# Reading substitutions in a minibinder for shikimate kinase

The starting design is a 63-residue minibinder whose two helices, joined by a short loop, lie against shikimate kinase from Psychroflexus.

Target: MKRIVICGYMGVGKTTIGKLVSEKIKIPFFDLDQLITIHESSSVKQIFEAKGEIYFRKLEHEVLSNFLKSNKEFVLSLGGGTPLYYNNSSICFEPNEILSVYLEATLGLLVDRLIVESADRPIISHLATKNDLEDFIRKHLFERHHIYAKAKHKVKVDAKTPNDISNEIINLMS

Starting design: MTKEEYKAGLKVMAKMFKKMKRAQKKDLKELGLPFTKEDEIEFDFQEFDILYDFRREFERENQ

Predicted structure:
């Protein structure tokens, strides 16, 4: 029985890795935000804007809980905020029958993927904004890291190809 | 942060998300995997999610 949950900060490659694992082990890939979209017949952004964050997080918990009860084999990618709310981290990370994986990147890798542009930036105000943005992401990631780290396994993504990372995850199944 | 810094941060983030989306499309293409319309919608929500928290940080600092 193959039940895999992937969490991590945005930019670490959850979708790419999840789809590649799904392809290699012949287990369907699901994304929780897409499942919510199907359930509500609305995009997650539309739900958030029309009905608010509290409504969305309750719906997210409900869709997640029902998915885990109804499905026996899956590769499931969580939203970046999902583990922070309700008992979502518990139902995803504590069961022994679920292989939970935190895809972890260093701050430097995330900055390269998320913020950093070429060294020829022309405006001093943009430099101060870059530092503020790096500080925001550092704090935001730090607050989320301890909840992601409750996953049973941590896979570091720095200096690895998608094939390397997916094979590492598949090896955890044995 | 100031309102001007916040607005500049939004522009930097928009550029960042364009690069990330291109990178994800490239990675999936090289692996022979699809980047669907649904994947694009999910990606756009990832952008919305972090921008929502960024806005809340700005509002918290300027109360």

The first helix runs past target L133, M10 and T16, and the loop rests near target K19 and E23. The second helix passes target Q34 and F48 on its way to F136 and H140.

All structures and outcomes here are computed, and none has been checked by experiment. Each candidate modifies the reference, the best design so far, and is compared with it. Substitutions come in groups, so explanations are inferences.

## A to T at position 8, L to F at 31, E to Y at 38

Problem: In the first helix, A8 touches target T129, and L31 meets target L20 and P162. In the second, E38 lies against target Q34. What do larger side chains do?

Solution: The candidate scores below the reference. The contacts persist, while F31 adds target N163 and Y38 adds target I38, so they do not explain the decline.

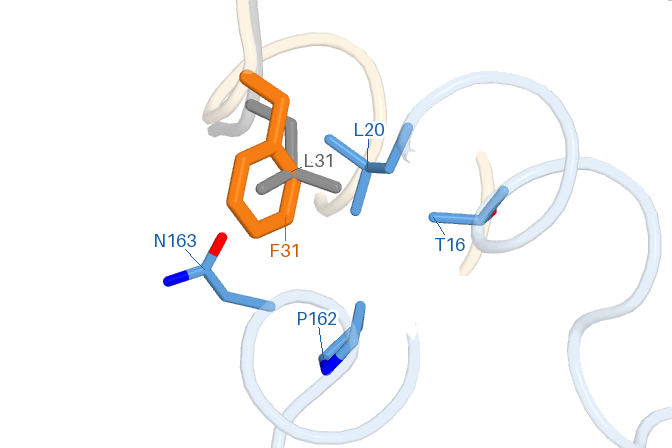
L to F at position 31 near target L20, P162 and N163, with the old side chain gray, the new orange and target residues blue. Here and below, any dashes link polar atoms that lie close in one sampled model; the text goes by what most predictions agree on, which may be fewer bonds.

## D to Q at position 39, I to Q at 41, F to M at 48

Problem: Along the second helix, D39 forms a salt bridge with target K19, I41 grazes target S43, and F48 covers target K45, F48 and E49. How do flexible, neutral replacements fare?

Solution: Predicted binding is weaker. Q39 hydrogen-bonds to target K19, Q41 stays peripheral, and M48 retains only target F48. Losing a charge pair and a broad ring may both matter.

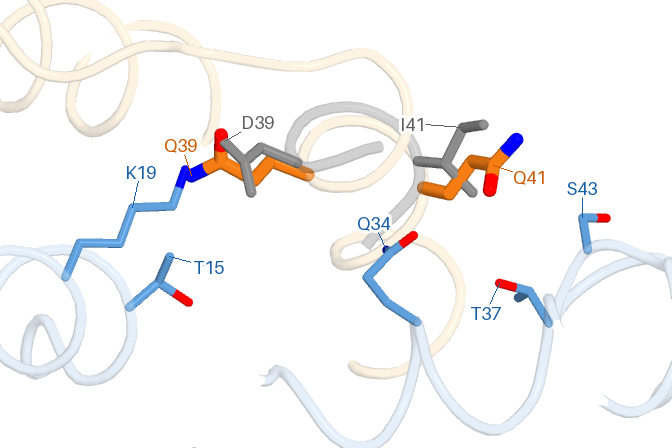
D to Q at position 39 and I to Q at 41, near target K19, Q34 and S43.

## L to M at position 31, D to A at 53, R to Q at 56

Problem: L31 sits on target L20 and P162. On the second helix, D53 bonds with target H140 and R144, and R56 pairs with target E53. What follows from this exchange?

Solution: It is predicted to bind worse. M31 adds target T16, but A53 merely touches target F136 and Q56 has no stable partner. The missing salt bridges are a likely cause.

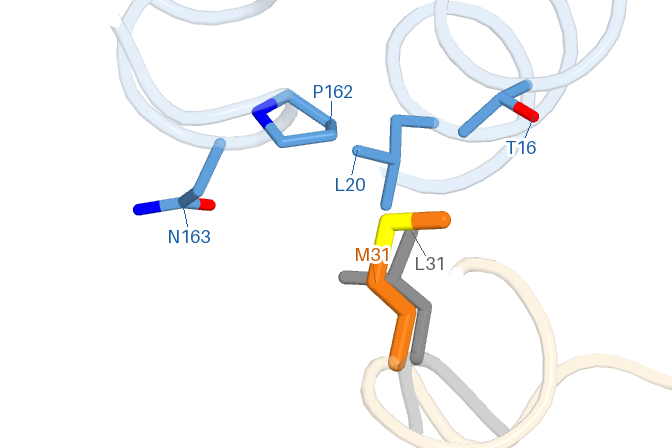
L to M at position 31 near target T16, L20 and P162.

## M to L at position 13, K to L at 19, F to L at 48

Problem: In the first helix, M13 contacts target L133 and F136, while K19 brushes target V116. Binder F48 lies on target F48. How does leucine serve at all three?

Solution: This candidate scores below the reference. It cannot be placed reliably on the target, leaving no contacts to interpret.

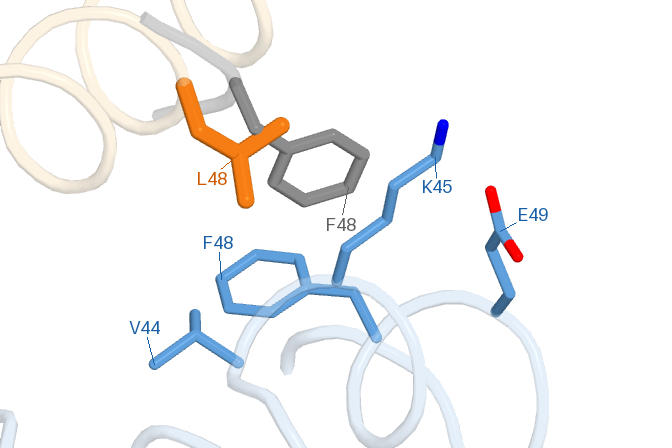
F to L at position 48 near target K45, F48 and E49.

## V to M at position 12, L to I at 33, Q to L at 46

Problem: V12 touches target L133, L33 in the loop meets target K19, L20 and E23, and Q46 lies on target M10. What does this hydrophobic set do?

Solution: It is predicted to bind more weakly, in a different pose. M12 reaches target R121, I33 moves to target T16 and P162, and L46 adds target L141 and R144. The rearrangement obscures individual effects.

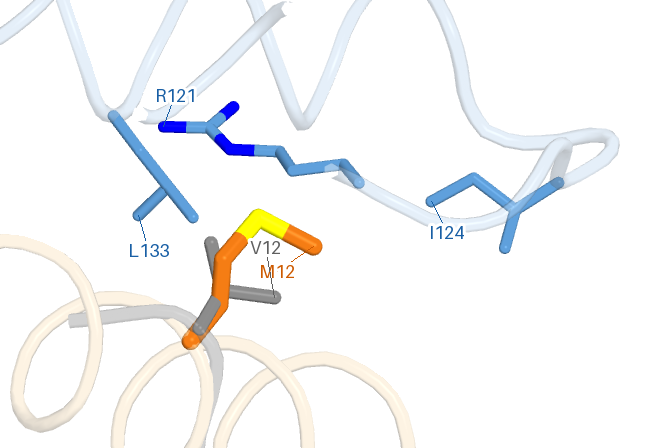
V to M at position 12 near target R121, I124 and L133, with the old binder overlaid on the new pose.

## M to L at position 20, D to E at 49, E to Y at 57

Problem: M20, in the first helix, touches target M10 and L114. In the second, D49 pairs with target R57, and E57 with target K139 while touching target F136. How does the candidate compare?

Solution: It is predicted to bind far better and becomes the reference, carrying all three substitutions forward. L20 contacts target R113, and the longer E49 bridges target R57 and R144. Y57 gives up the salt bridge but lies on target F136 and hydrogen-bonds to target D135. Extra acidic reach and aromatic packing may both help.

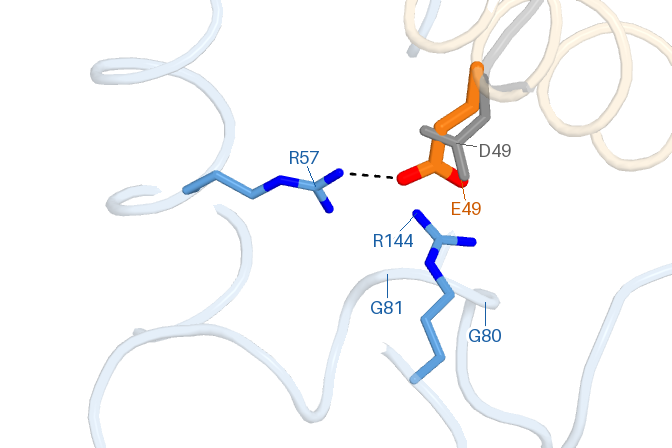
D to E at position 49 near target R57 and R144.

## L to T at position 31, D to W at 39, E to Y at 49

Problem: L31 contacts target L20 and P162, D39 pairs with target K19, and E49 with target R57 and R144. What happens with threonine and two rings?

Solution: The candidate scores far below the reference and has no trustworthy pose. Replacing acids that face positive charges with bulky neutral groups plausibly contributes.

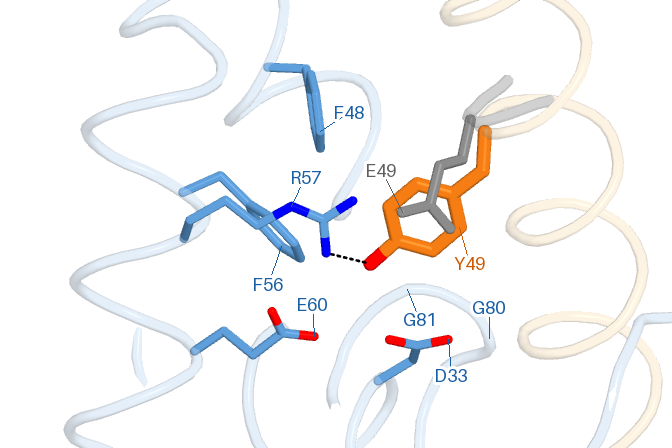
E to Y at position 49 near target F56, R57 and G80.

## K to I at position 15, I to F at 50, Y to H at 57

Problem: K15 now lacks a stable partner. I50 sits against target M10 and F136, and Y57 meets target D135 and F136. Does this reshaping matter?

Solution: Predicted binding is about the same, so the reference stays. I15 remains unengaged, and F50 trades target M10 for Y9 and H140. H57 keeps target F136 without the hydrogen bond, suggesting that bond is dispensable or offset here.

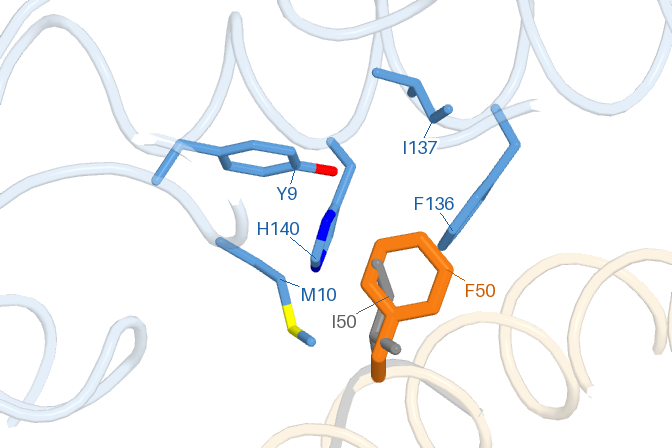
I to F at position 50 near target Y9, M10, F136 and H140.

## E to Q at position 38, E to Y at 42, E to N at 61

Problem: On the second helix, E38 touches target Q34, E42 sits near the like charges of target D31 and D33, and E61 skims target K139. What does neutralizing them do?

Solution: The result is predicted to bind worse. Q38 keeps its contact, N61 has none, and Y42 hydrogen-bonds to target S77 and the L78 backbone. Binder D39 loses its bond to target Q34, perhaps because the ring disturbs its surroundings.

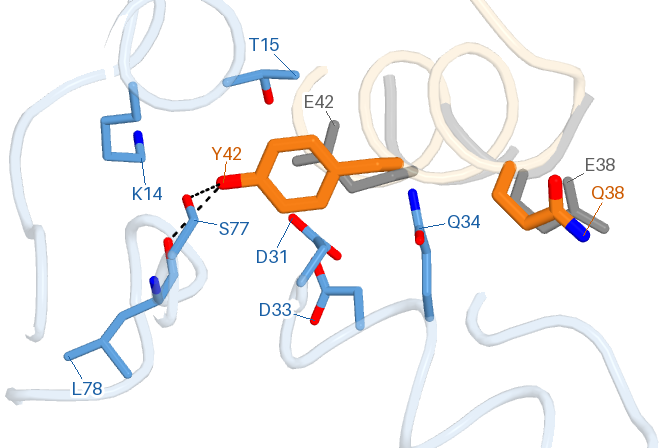
E to Y at position 42 and E to Q at 38, near target D31, D33, Q34 and S77.

## F to Q at position 48, Y to V at 52, F to I at 54

Problem: On the second helix, F48 and Y52 meet target F48, while F54 contacts target L133 and F136. How do nonaromatic replacements compare?

Solution: They score far below the reference. Q48 and V52 touch only target F48, and I54 only target F136. Reduced hydrophobic coverage is the likely cost.

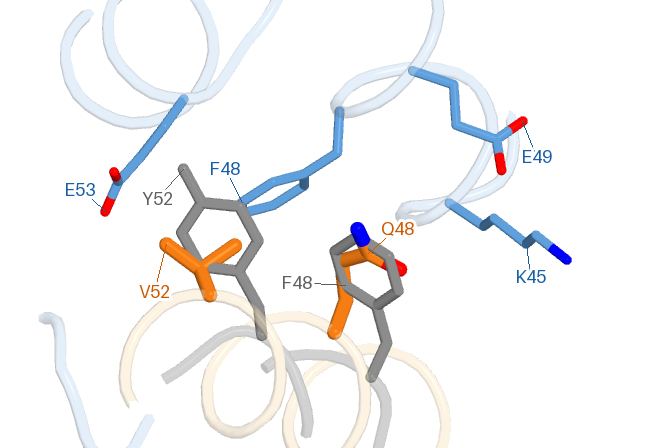
F to Q at position 48 and Y to V at 52, near target K45, F48 and E49.

## D to E at position 27, F to N at 45, Y to W at 52

Problem: D27, in the first helix, grazes target T16. F45 spreads over target D33, V44, K45, F48 and F56, and Y52 touches target F48. What comes of redistributing bulk?

Solution: The candidate scores about level, and the reference stands. The pose shifts, E27 is unengaged, and N45 retains only target V44. W52 adds packing and a hydrogen bond with target E53, possibly compensating.

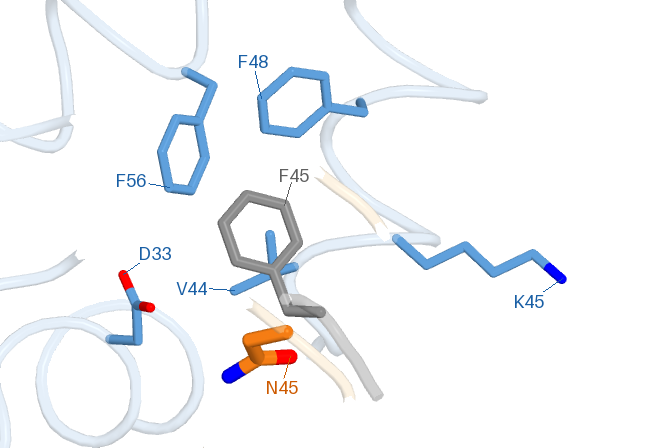
F to N at position 45 near target V44, F48 and F56.

## F to Y at position 48, I to L at 50, D to R at 53

Problem: F48 covers target K45, F48 and E49, I50 meets target M10 and F136, and D53 pairs with target R144. What do two similar residues and a charge reversal bring?

Solution: Predicted binding is far weaker. Y48 loses target E49, while L50 keeps its partners. R53 pairs with target E53 and bonds to target Y85, but repulsion from target R57 and R144 probably outweighs this.

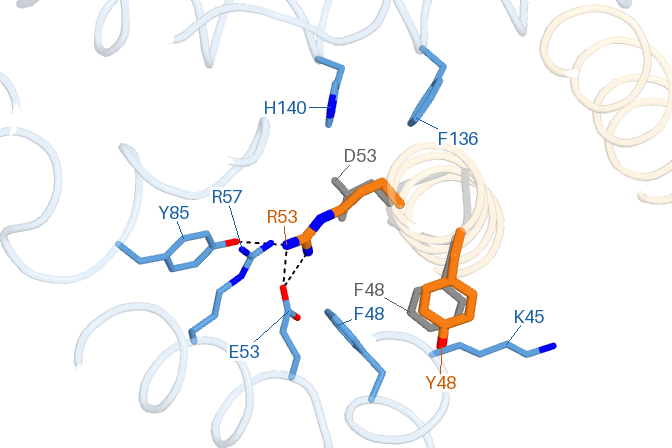
D to R at position 53 and F to Y at 48, near target F48, E53, R57 and H140.

## L to G at position 20, E to Q at 38, Y to F at 57

Problem: L20 touches target R113, E38 meets target Q34, and Y57 offers its hydroxyl to target D135. How does this trio fare?

Solution: It scores below the reference. Q38 adds a backbone hydrogen bond to target Q34, F57 keeps only target F136, and G20 loses contact. Glycine may also loosen the helix.

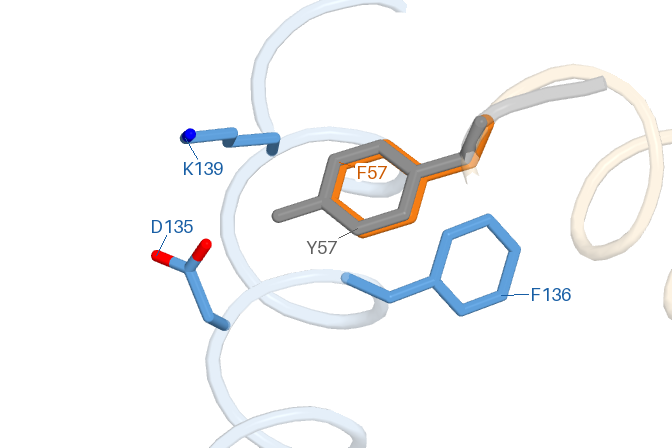
Y to F at position 57 near target D135, F136 and K139.

## F to I at position 17, F to M at 45, I to F at 50

Problem: F17, in the first helix, and I50 both touch target M10, while F45 lies around target V44. What does relocating aromatic bulk do?

Solution: The candidate is predicted to bind more weakly. I17 keeps target M10, M45 loses target K45, and F50 adds target Y9 and H140. Binder D39 loses its bond to target Q34, but no clear cause emerges.

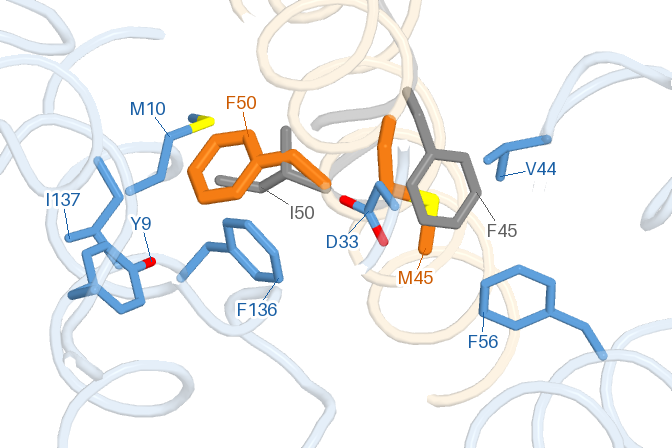
F to M at position 45 and I to F at 50, near target Y9, M10, V44 and F136.

## L to F at position 33, E to Q at 42, E to D at 61

Problem: L33 rests on target K19, L20 and E23, E42 faces target D31 and D33, and E61 barely reaches target K139. Do these replacements change the outcome?

Solution: Predicted binding is essentially unchanged, and the reference stays. F33 keeps its partners, and D61 has none. Q42 removes the repulsion, perhaps offset by the lost bond between binder P34's backbone and target K19.

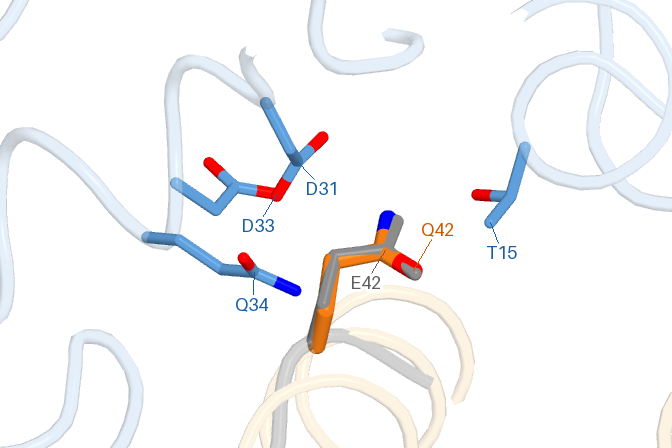
E to Q at position 42 near target D31, D33 and Q34.

## M to V at position 13, L to H at 33, I to N at 41

Problem: M13 contacts target L133, L33 lies along target K19, L20 and E23, and I41 brushes target S43. What do smaller or more polar residues do?

Solution: The candidate scores far below the reference. V13 retains target L133, and N41 is unengaged. H33 exchanges its packing for a hydrogen bond to target E23, and binder P34 and D39 lose hydrogen bonds. The loop probably needs a hydrophobic anchor.

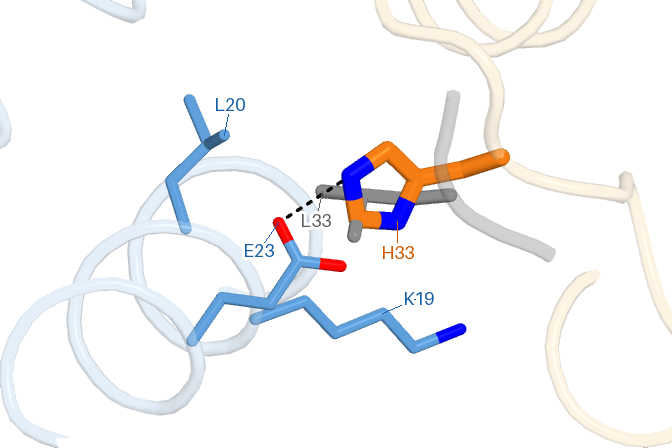
L to H at position 33 near target K19, L20 and E23.

## M to F at position 1, E to Q at 38, I to K at 50

Problem: The terminal M1 touches target D132, E38 meets target Q34, and I50 sits against target M10 and F136. How is this combination received?

Solution: It is predicted to bind far worse. F1 and Q38 keep their partners. K50 hydrogen-bonds to target Y9, but burying its charge among hydrophobic residues is probably costly.

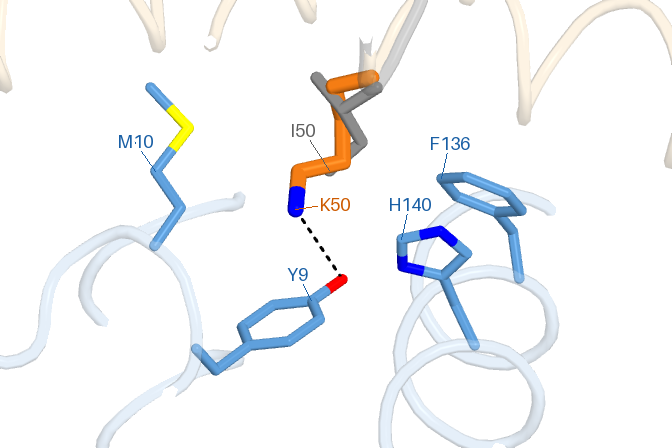
I to K at position 50 near target Y9, M10 and F136.

## K to L at position 15, Q to E at 24, E to S at 42

Problem: In the first helix, K15 has no stable partner and Q24 grazes target T15 and T16. E42 faces target D31 and D33. What results from moving these charges?

Solution: The candidate is predicted to bind better and becomes the reference. L15 reaches target I123. E24 hydrogen-bonds to the backbone of target T15 and T16, where amide groups can welcome a carboxylate. S42 bonds to target D31 and Q34 without repulsion. Any of these may contribute.

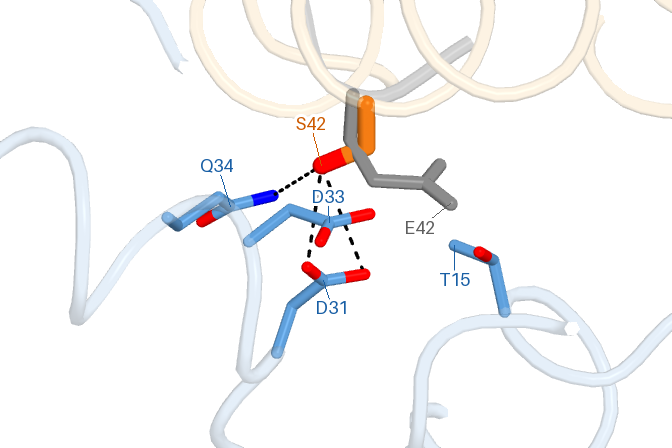
E to S at position 42 near target D31, D33 and Q34.

## What this target wants from a binder

The best design adds L15, L20, E24, S42, E49 and Y57 to the start. It is predicted to bind far better than that design, with a confidently modelled interface.

Final design: MTKEEYKAGLKVMALMFKKLKRAEKKDLKELGLPFTKEDEISFDFQEFEILYDFRRYFERENQ

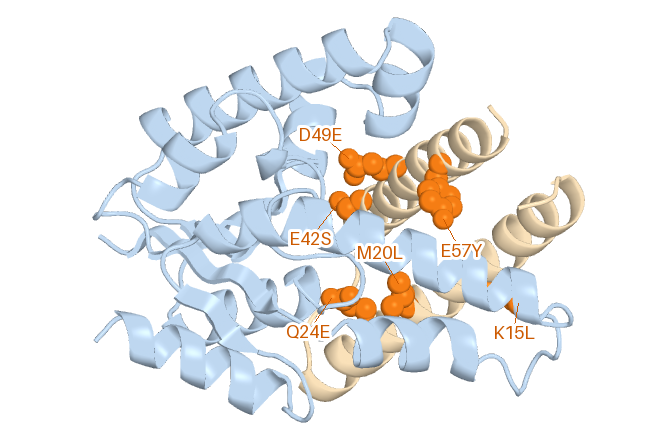
The final complex, with the target pale blue, the binder pale orange and side chains that differ from the start as orange spheres.

The predictions favor hydrophobic binder residues at 13, 16, 17, 50 and 54, across target M10, L133 and F136, and leucine at 15 and 20 beside target I123 and L114. Leucine at 31 and leucine or phenylalanine at 33 suit the patch around target L20. Rings at 48 and 52 suit target F48, and one at 57 suits target F136. Binder F45 packs broadly but is replaceable in one combination.

They also favor acids at binder positions 39, 49 and 53, facing target K19, R57 and R144, and at 24, beside target T15 and T16. Small, neutral serine suits position 42, next to target D31.

Within the limits of grouped substitutions, the predictions argue against positive charge at 50 or 53, histidine at 33, glycine at 20, and replacing the acids at 39 and 49 or the phenylalanine at 48.